# Designing a nanobody against a Lactobacillaceae prophage protein

Target, a prophage protein from Lactobacillaceae (possibly one domain of it): MKYRKTELVDAEQFDGSDEMAKKYKMLELLPFAGNWSINTFQGEVYVHVGDWIATSVDGEHWPIADDVFKRTYEPVEEK

Binder, the starting nanobody: QVQLVESGGGVVQPGRSLRLSCAASGSLSNFDSIGWYRQAPGKQRELVASIDVASGTPNYADSVKGRFTISRDNSKNTMYLQMNSLKPEDTAVYYCYALKIIGVTLGNPLLDFYWGQGTQVTVSS

The two are predicted to dock like this:
């Protein structure tokens, strides 16, 4: 039996800016510029520029690699 | 699983030097990355210097390049931060860290951070 999740998420593609890193309270990592991590309910997770930061209805954040995001999520039309 | 203890912090005048030490309770070679962060009052914790364990390559924040040097002594399970030409802007609590990649979630590496308790560095006249 297959099931589809019904909960929507907001998602924003990480652009590597200080403004966005501050918005999501991200920690800058080594060794290359633009490497960051974000705290999630599963622990600290590495984020690349171009990854998506998802936000749940409860305000939790987690990153999703771009290739994973594109094959598992689709946009919804707001009305 | 590993304990990290910083030492060597203190109060110094601008232009002087300090050397921080971070003693580990186990082998630092078991991690993917080791190094130092700092946090000034009212600011976010920021990366200062790191060593990529596999390659031995050091990396530095732009604000400290040419002034700070990270090193390690594997026989003592200890890493060091040599801080030269200190400025008032370097005033912060300095934390050593060790980091291991322990998995992948949704295509992204899951990180296991180990932190020391911090040592205060104050640069003032």
């Amino acid at each position: 039996m297959k099931y589809r999740k019904t909960e929507l998420v907001d998602a924003e593609q990480f652009d590597g800016s200080d403004e966005m890193a501050k918005k999501y309270k991200m920690l800058e990592l080594l060794p290359f510029a633009g490497n960051w991590s974000i705290n999630t309910f599963q622990g600290e997770v590495y984020v690349h520029v171009g990854d998506w930061i998802a936000t749940s209805v409860d305000g939790e954040h987690w990153p999703i690699a771009d290739d994973v995001f594109k094959r598992t999520y689709e946009p919804v039309e707001e009305k | 699983q590993v304990q990290l203890v910083e030492s060597g912090g203190g109060v110094v005048q601008p232009g002087r030097s300090l050397r921080l030490s971070c003693a580990a309770s186990g082998s630092l070679s078991n991690f993917d990355s080791i190094g130092w962060y700092r946090q000034a009052p009212g600011k976010q914790r920021e990366l200062v210097a790191s060593i990529d364990v596999a390659s031995g390559t050091p990396n530095y924040a732009d604000s400290v390049k040419g002034r700070f040097t990270i090193s390690r002594d594997n026989s003592k399970n200890t890493m060091y931060l040599q801080m030269n030409s200190l400025k008032p802007e370097d005033t912060a609590v300095y934390y050593c860290y060790a980091l291991k990649i322990i998995g992948v979630t949704l295509g992204n590496p899951l990180l296991d951070f180990y932190w020391g308790q911090g040592t205060q560095v104050t640069v003032s006249s």

Residues are numbered sequentially along each chain as shown, so the nanobody positions do not follow an antibody numbering scheme. Both the structures and the effects described here are computed: each effect rests on how a structure prediction model rates the interface, and nothing has been measured.

## The site

The starting nanobody is modelled against two neighboring parts of the target. One is a largely greasy loop, L27 to P31. Binder framework residues Y37, R45, L47 and W115 sit here, with N59 from CDR2 at its edge.

The other part is a strand around the target's E44, V45 and Y46, with D51 and the stretch P63 to A65 nearby. The binder's long CDR3 covers it. Binder P109 and L111 pair with Y46 and E44 through backbone hydrogen bonds, while N108 reaches toward D51 and P63. Binder F113 lies where the two parts meet, touching L27, L29 and E44.

Each candidate below changes the best design so far, called the incumbent.

## CDR3 along the E44–Y46 strand

The first candidate carries S50V/P109F/L111I. In the incumbent, S50 in CDR2 only grazes the target's L30. P109 packs against Y46, and L111 packs against E44, V45 and Y46; both also hold their backbone pairings.

This combination is computed to be neutral, so the incumbent stays. V50 now packs against L30, and both backbone pairings survive, but I111 loses V45 and N59 loses P31. These small gains and losses may roughly cancel.

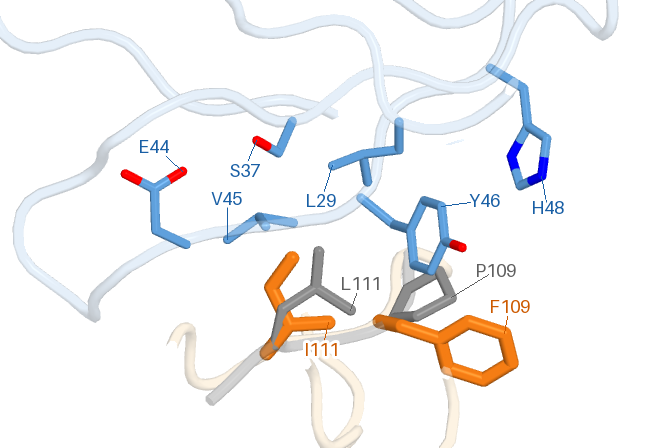
Binder mutations L111I and P109F, with old side chains in gray, new ones in orange, and target residues L29, S37, E44, V45, Y46 and H48 in blue. Throughout, dashed lines are the polar contacts of just the one model drawn; the description keeps to bonds found in a majority of the models.

Next comes T105R/L106V/L111I. Binder T105 hydrogen-bonds to the target's Q42 and packs on V45. L106 packs on I64 and pairs backbone to backbone with A65, while L111 lies along the strand as before.

The candidate is predicted to bind more weakly, and the incumbent is kept. The model gives no clear placement for the new side chains, so there are no contacts to explain the loss. L111I also appeared in the neutral combination, which shifts suspicion toward the other two mutations without settling the matter.

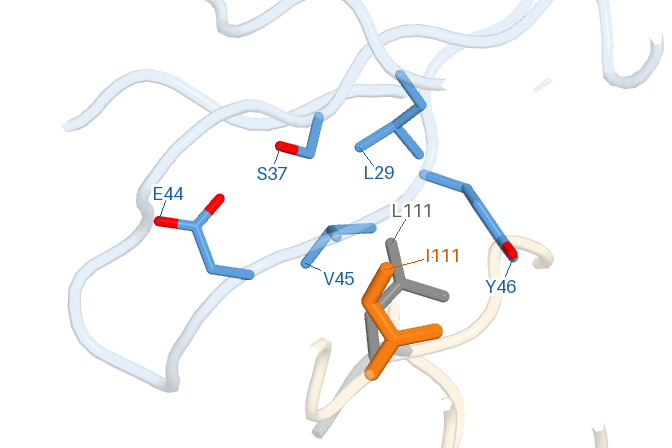
Binder mutation L111I beside target residues L29, S37, E44, V45 and Y46.

## Position 113, where loop and strand meet

F113→W is tried alone. The phenylalanine packs against the target's L27, L29 and E44, and tryptophan is a larger aromatic.

The mutation is expected to hurt, so F113 remains. No reliable pose shows where W113 goes; its extra bulk may simply be hard to fit.

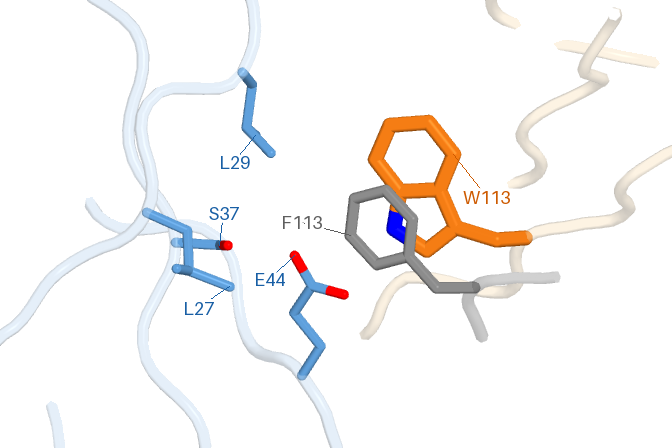
Binder mutation F113→W beside target residues L27, L29, S37 and E44.

The same position then receives F113→R, which trades an aromatic ring for a long, positively charged side chain.

This one is computed to be favorable, and R113 enters the incumbent. It gives up the packing on L27 and L29 but keeps E44 and forms a salt bridge with it. Elsewhere, L47 loses L29 and binder D62 gains F32. The likely reason for the gain is charge: an arginine can pair with the acidic E44, which neither phenylalanine nor tryptophan can do.

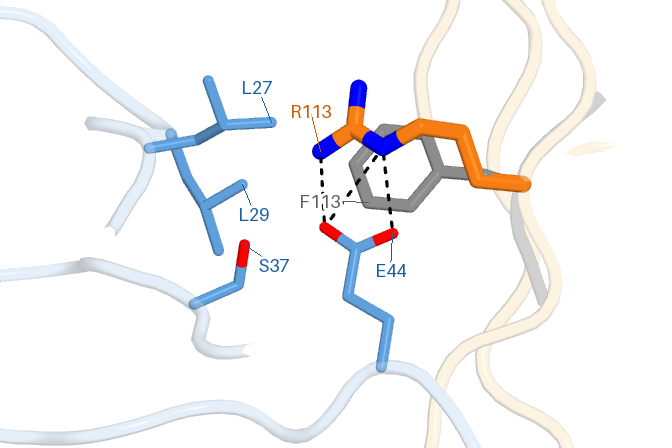
Binder mutation F113→R beside target residues L27, L29, S37 and E44.

I101T/L111S/R113L follows. I101 has no steady contact with the target. L111 packs on E44 and Y46 and pairs with E44's backbone, and R113 holds the salt bridge.

Together these changes are predicted to bind much more weakly, and all three are dropped. The model offers no dependable contacts for them. Losing the charge at 113 and the greasy side chain at 111 could each contribute, but the combination cannot separate them.

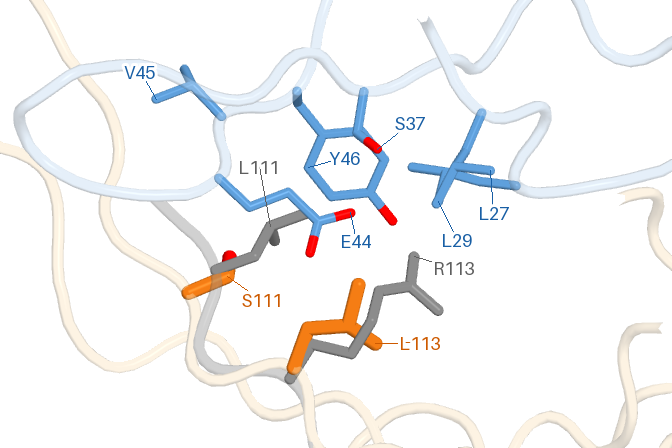
Binder mutations L111S and R113L, laid onto the earlier design's pose, beside target residues L27, L29, S37, E44, V45 and Y46.

## The middle of CDR3

L106→Y replaces a leucine that packs on the target's I64 and shares a backbone pairing with A65.

It is expected to hurt, and L106 stays. Yet Y106 keeps both of those contacts and adds packing on W62. The contacts do not explain the loss.

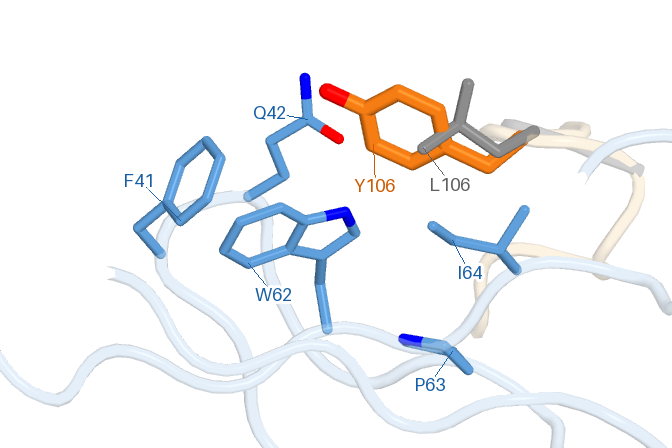
Binder mutation L106→Y beside target residues F41, Q42, W62, P63 and I64.

L111→F enlarges the side chain that lies on E44 and Y46, next to its backbone pairing with E44.

The computed effect is unfavorable, and leucine is retained. F111 actually touches more of the target, namely L29, S37, E44, V45 and Y46, and keeps the backbone pairing. Its neighbor N108, however, loses its packing on A65. The larger ring may disturb the fit around it.

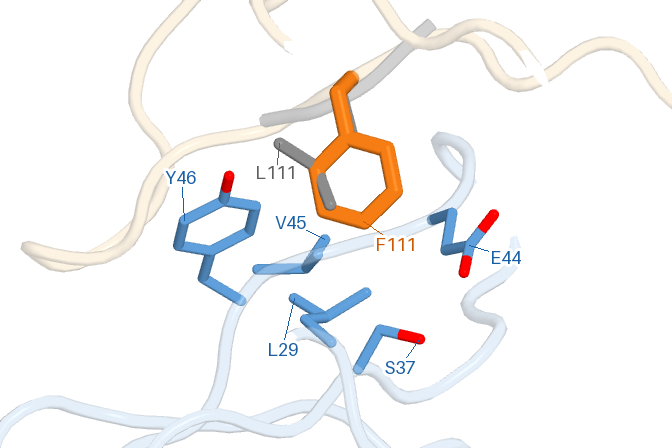
Binder mutation L111→F beside target residues L29, S37, E44, V45 and Y46.

P109→E puts a negative charge where a proline packs on the target's Y46 and pairs with its backbone.

The candidate is predicted to bind more tightly, and E109 joins R113 in the incumbent. E109 has the same two contacts with Y46 that proline had. L47 regains L29, while N108 loses its packing on A65. Such small shifts do not clearly account for the improvement.

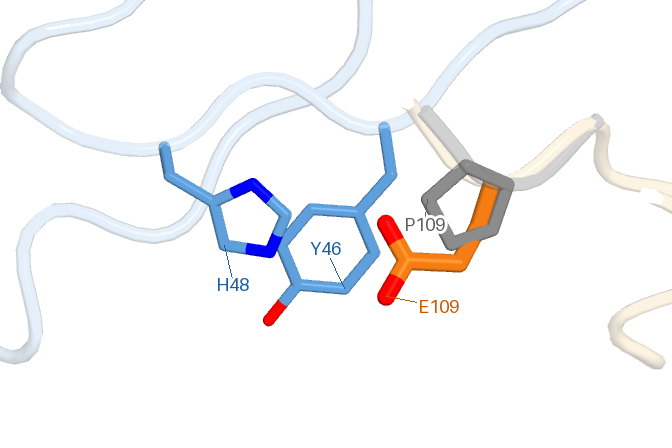
Binder mutation P109→E beside target residues Y46 and H48.

G107→W swaps the smallest residue for the bulkiest. G107 only brushes the target's A65 and V68.

This is computed to be unfavorable, and the glycine stays. W107 does pack on I64 and V68, but T105 loses both Q42 and V45, and L106 loses its backbone pairing with A65. The large ring probably gains its own contacts at its neighbors' expense.

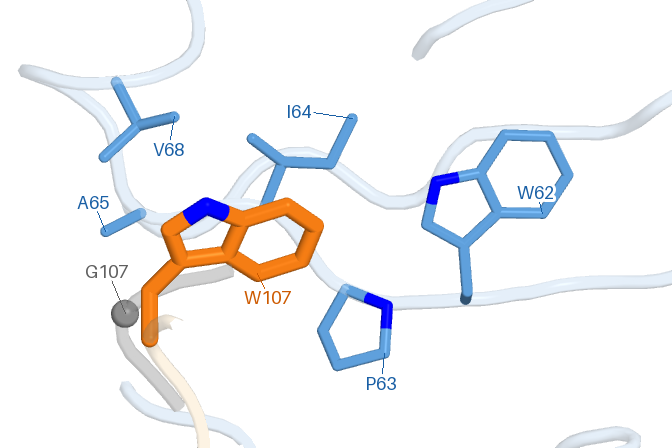
Binder mutation G107→W beside target residues W62, P63, I64, A65 and V68.

N59D/T105Q/L106F spans two loops. N59 packs on the target's L30 and P31, T105 bonds to Q42 and packs on V45, and L106 sits on I64 with its backbone paired to A65.

The set is expected to hurt, and none of it is carried forward. D59 keeps only P31, Q105 keeps the bond to Q42 but not V45, and F106 merely grazes P63 and A65. Binder L110 also loses G43. The thinner contacts fit the outcome, though no single mutation can be blamed.

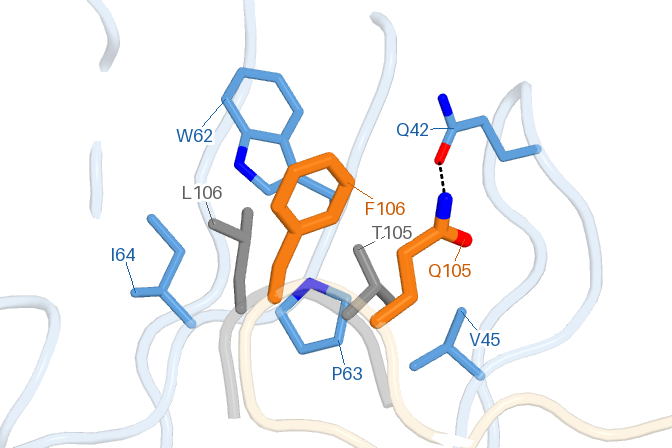
Binder mutations L106F and T105Q beside target residues Q42, V45, W62, P63 and I64.

## CDR1 near L30

S33→Q lengthens a polar side chain that has no steady contact with the target.

The candidate is predicted to bind more weakly, so S33 remains. Q33 does gain a side-chain hydrogen bond to the backbone of L30. That added bond cannot explain a loss, and the other contacts give no clue.

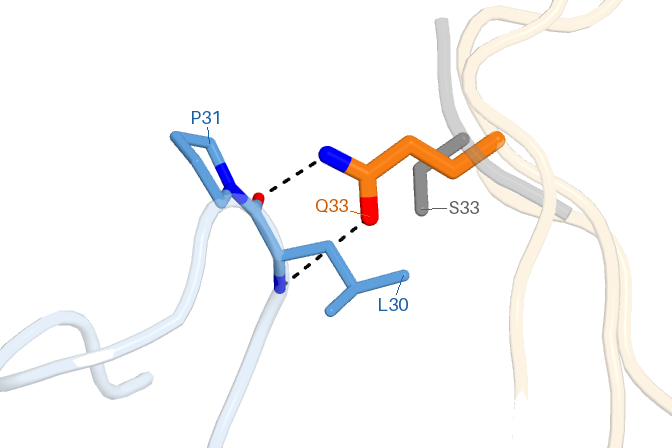
Binder mutation S33→Q beside target residues L30 and P31.

## CDR3 from 106 to 113

L110→H changes a leucine that packs on the target's G43 into a polar, aromatic residue.

It is computed to be unfavorable, and L110 is kept. H110 packs on Q42 and V45, and N108 gains packing on V45 and a bond to the backbone of P63. In exchange, T105 loses Q42 and V45, and L106 loses its pairing with A65. The disturbed neighbors may outweigh the new contacts.

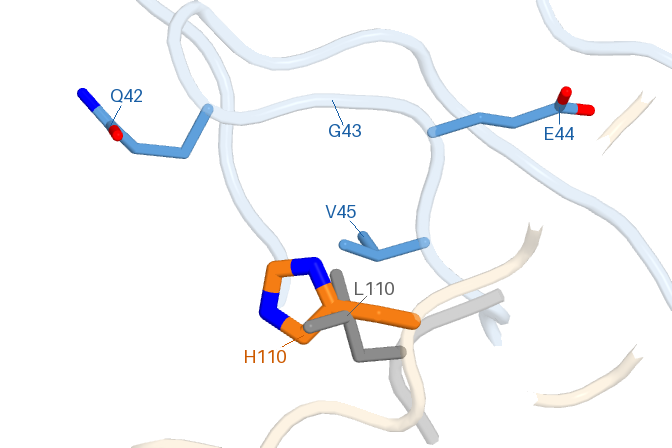
Binder mutation L110→H beside target residues Q42, G43, E44 and V45.

E109→K reverses the charge at a position that packs on Y46 and pairs with its backbone.

The mutation is expected to hurt, and E109 stays. K109 preserves both contacts with Y46. N108 gains V45, but T105 and L106 lose the same contacts as in the L110→H candidate. Since the position's own contacts hold, the sign of the charge may matter here.

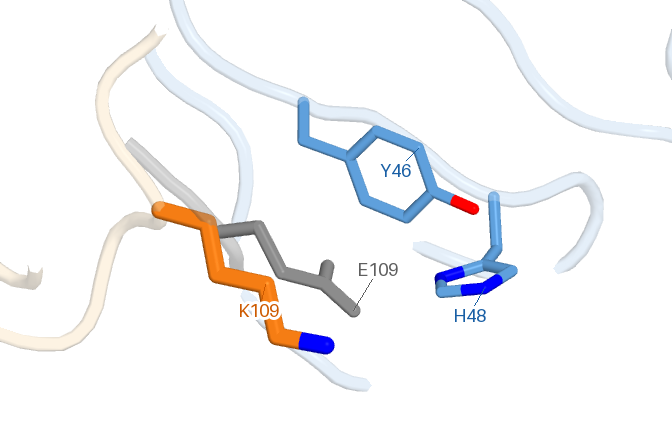
Binder mutation E109→K beside target residues Y46 and H48.

L106F/N108M/R113N alters three contact residues at once. L106 packs on I64 and pairs with A65. N108 uses its side chain to bond to D51 and to the backbones of Y46 and A65, and it packs on P63. R113 holds the salt bridge to E44.

The result is predicted to bind far more weakly, and the incumbent is unchanged. The modelled pose is too uncertain to read. Methionine cannot replace asparagine's hydrogen bonds, and asparagine has no charge to pair with E44, so either change could plausibly be costly.

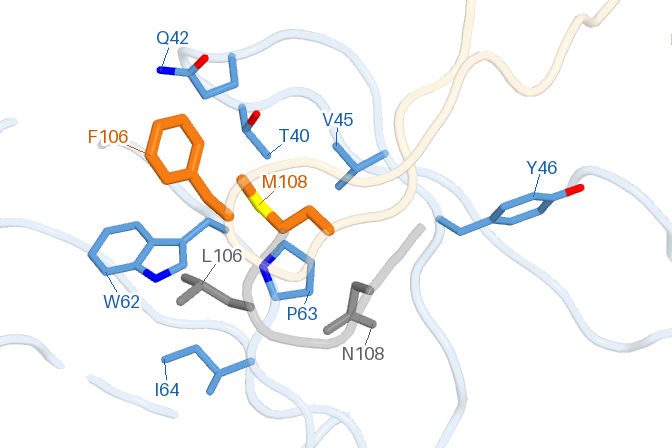
Binder mutations N108M and L106F beside target residues T40, Q42, V45, Y46, W62, P63 and I64.

S50G/N108H/L110R comes next. S50 barely meets L30, N108 makes the bonds just described, and L110 packs on G43.

This combination is computed to be favorable, and all three mutations join E109 and R113 in the incumbent. H108 keeps a hydrogen bond to D51 and packs on D51, P63, I64 and A65, but gives up the bonds to the backbones of Y46 and A65. G50 and R110 make only light contact. Around the loop, L47 gains E28 and F32, and N59 gains F32, while both lose P31; D62 loses F32. Histidine's broader packing may help, but the combination does not isolate it.

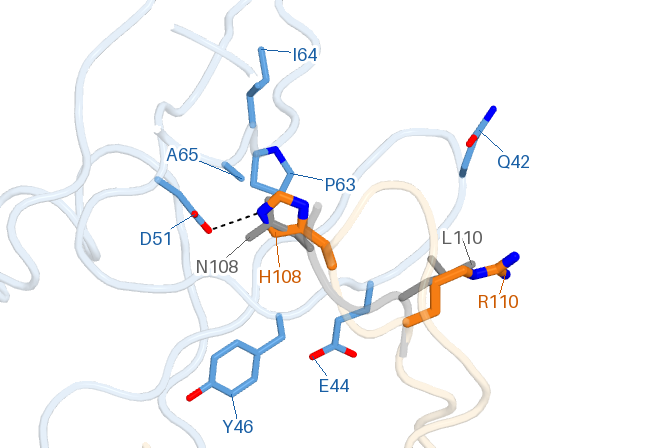
Binder mutations N108H and L110R beside target residues Q42, E44, Y46, D51, P63, I64 and A65.

## CDR2 beside L30 and F32

G50L/I51Y/N59I makes this part of CDR2 bulkier and greasier. G50 and I51 only skim the target's L30, while N59 packs on L30 and F32.

The candidate is predicted to bind far more weakly, and CDR2 is left alone. No trustworthy placement emerges. Added bulk may be poorly tolerated, but which residue matters is unknown.

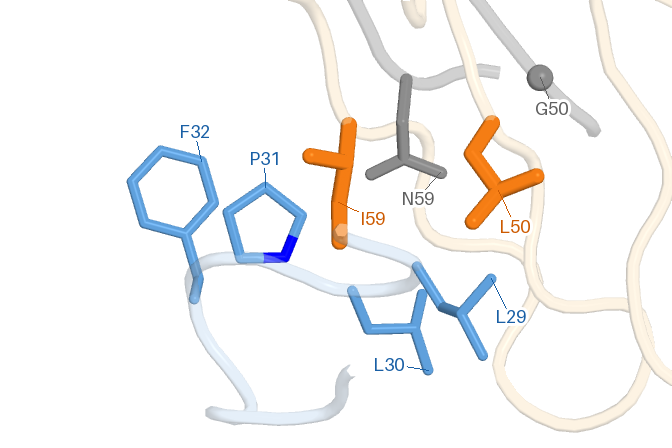
Binder mutations N59I and G50L beside target residues L29, L30, P31 and F32.

## Positions 110 and 113, with CDR2

R110→S removes a long, charged side chain that lightly touches the target's Q42, E44 and V45.

The change is computed to be neutral, and R110 stays in the incumbent. S110 still grazes E44 and V45. With so little contact either way, the arginine's charge probably adds little here.

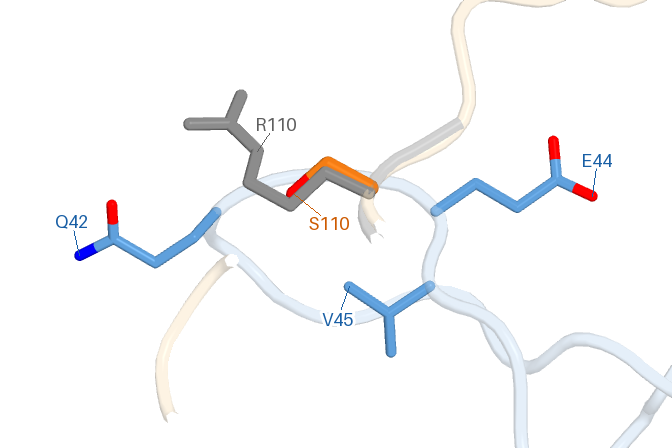
Binder mutation R110→S beside target residues Q42, E44 and V45.

D52W/R110L/R113P combines a CDR2 mutation with two in CDR3. D52 scarcely meets L30, R110 makes its light contacts, and R113 holds the salt bridge to E44.

All three together are expected to hurt badly, and none is adopted. The model shows no firm contacts for them. Proline cannot keep the charge pairing with E44, which may be part of the cost.

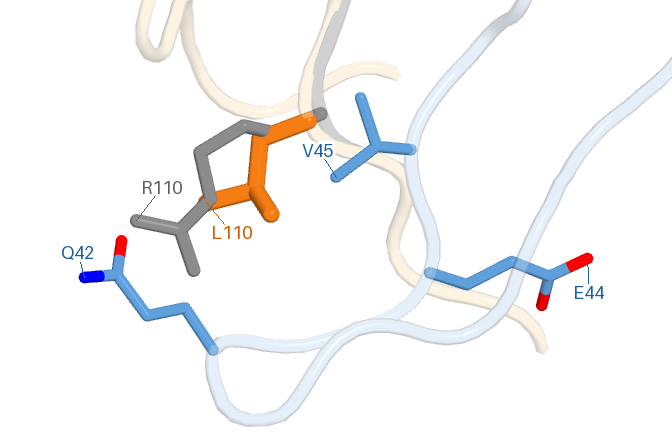
Binder mutation R110L beside target residues Q42, E44 and V45.

## The whole interface

The best design overall carries S50G, N108H, P109E, L110R and F113R, and is predicted to bind far more tightly than the start: QVQLVESGGGVVQPGRSLRLSCAASGSLSNFDSIGWYRQAPGKQRELVAGIDVASGTPNYADSVKGRFTISRDNSKNTMYLQMNSLKPEDTAVYYCYALKIIGVTLGHERLDRYWGQGTQVTVSS

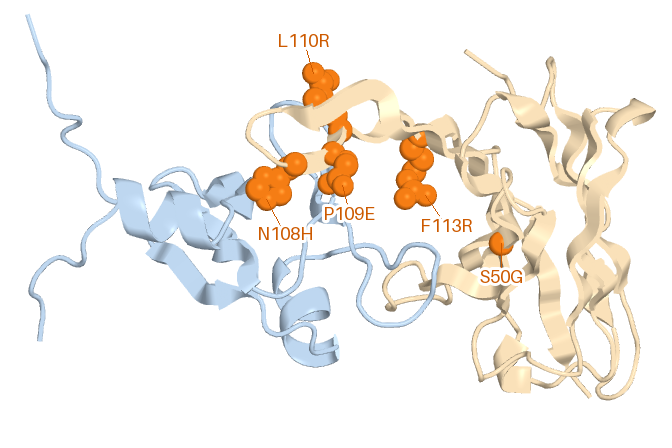
The whole final complex, with the target in pale blue, the binder in pale orange, and the side chains that differ from the start as orange spheres.

Its interface is modelled with moderate confidence. Binder Y37, L47, N59, A61 and W115 cover the target's loop from L27 to F32, and Q44 reaches K22 and K25. H108, E109, L111 and R113 hold the other side, from D51 and P63–A65 to Y46 and E44. T105 and L106 no longer stand out among the main contacts.

## What this target wants from a binder

The clearest preference is for a positive charge at binder position 113, facing the target's E44. Arginine is predicted to beat phenylalanine in a direct swap, while tryptophan falls short of phenylalanine. Leucine, asparagine and proline appear only in combinations that do much worse.

At 109, the predictions favor glutamate over both proline and lysine. The contacts with Y46 look alike in all three, so a preference for negative charge is a reasonable guess rather than a demonstrated mechanism.

At 111, they favor a medium-sized greasy residue that keeps the backbone pairing with E44. Leucine is the safe choice: phenylalanine does worse alone, isoleucine gives mixed results in combinations, and serine appears only in a poor one.

At 108, a side chain that can bond to D51 and pack near P63 looks suitable. Asparagine and histidine both do this, though histidine's advantage is not isolated. Position 110 seems to accept arginine or serine about equally, while histidine did worse than leucine in an earlier incumbent.

The predictions also favor restraint. Glycine at 107 is preferred to tryptophan, serine at 33 to glutamine, and leucine at 106 to tyrosine. In CDR2, larger residues at 50, 51 and 52 appear in combinations that fail badly, although valine at 50 was part of a neutral one. N59 is best left alone until its replacements are tested singly.

Finally, more contact is not automatically better. Several larger side chains touch more of the target and are still predicted to bind more weakly, sometimes as neighboring contacts disappear. The predictions favor well-matched charge at the strand, a greasy framework surface over the L27–F32 loop, and little added bulk between them.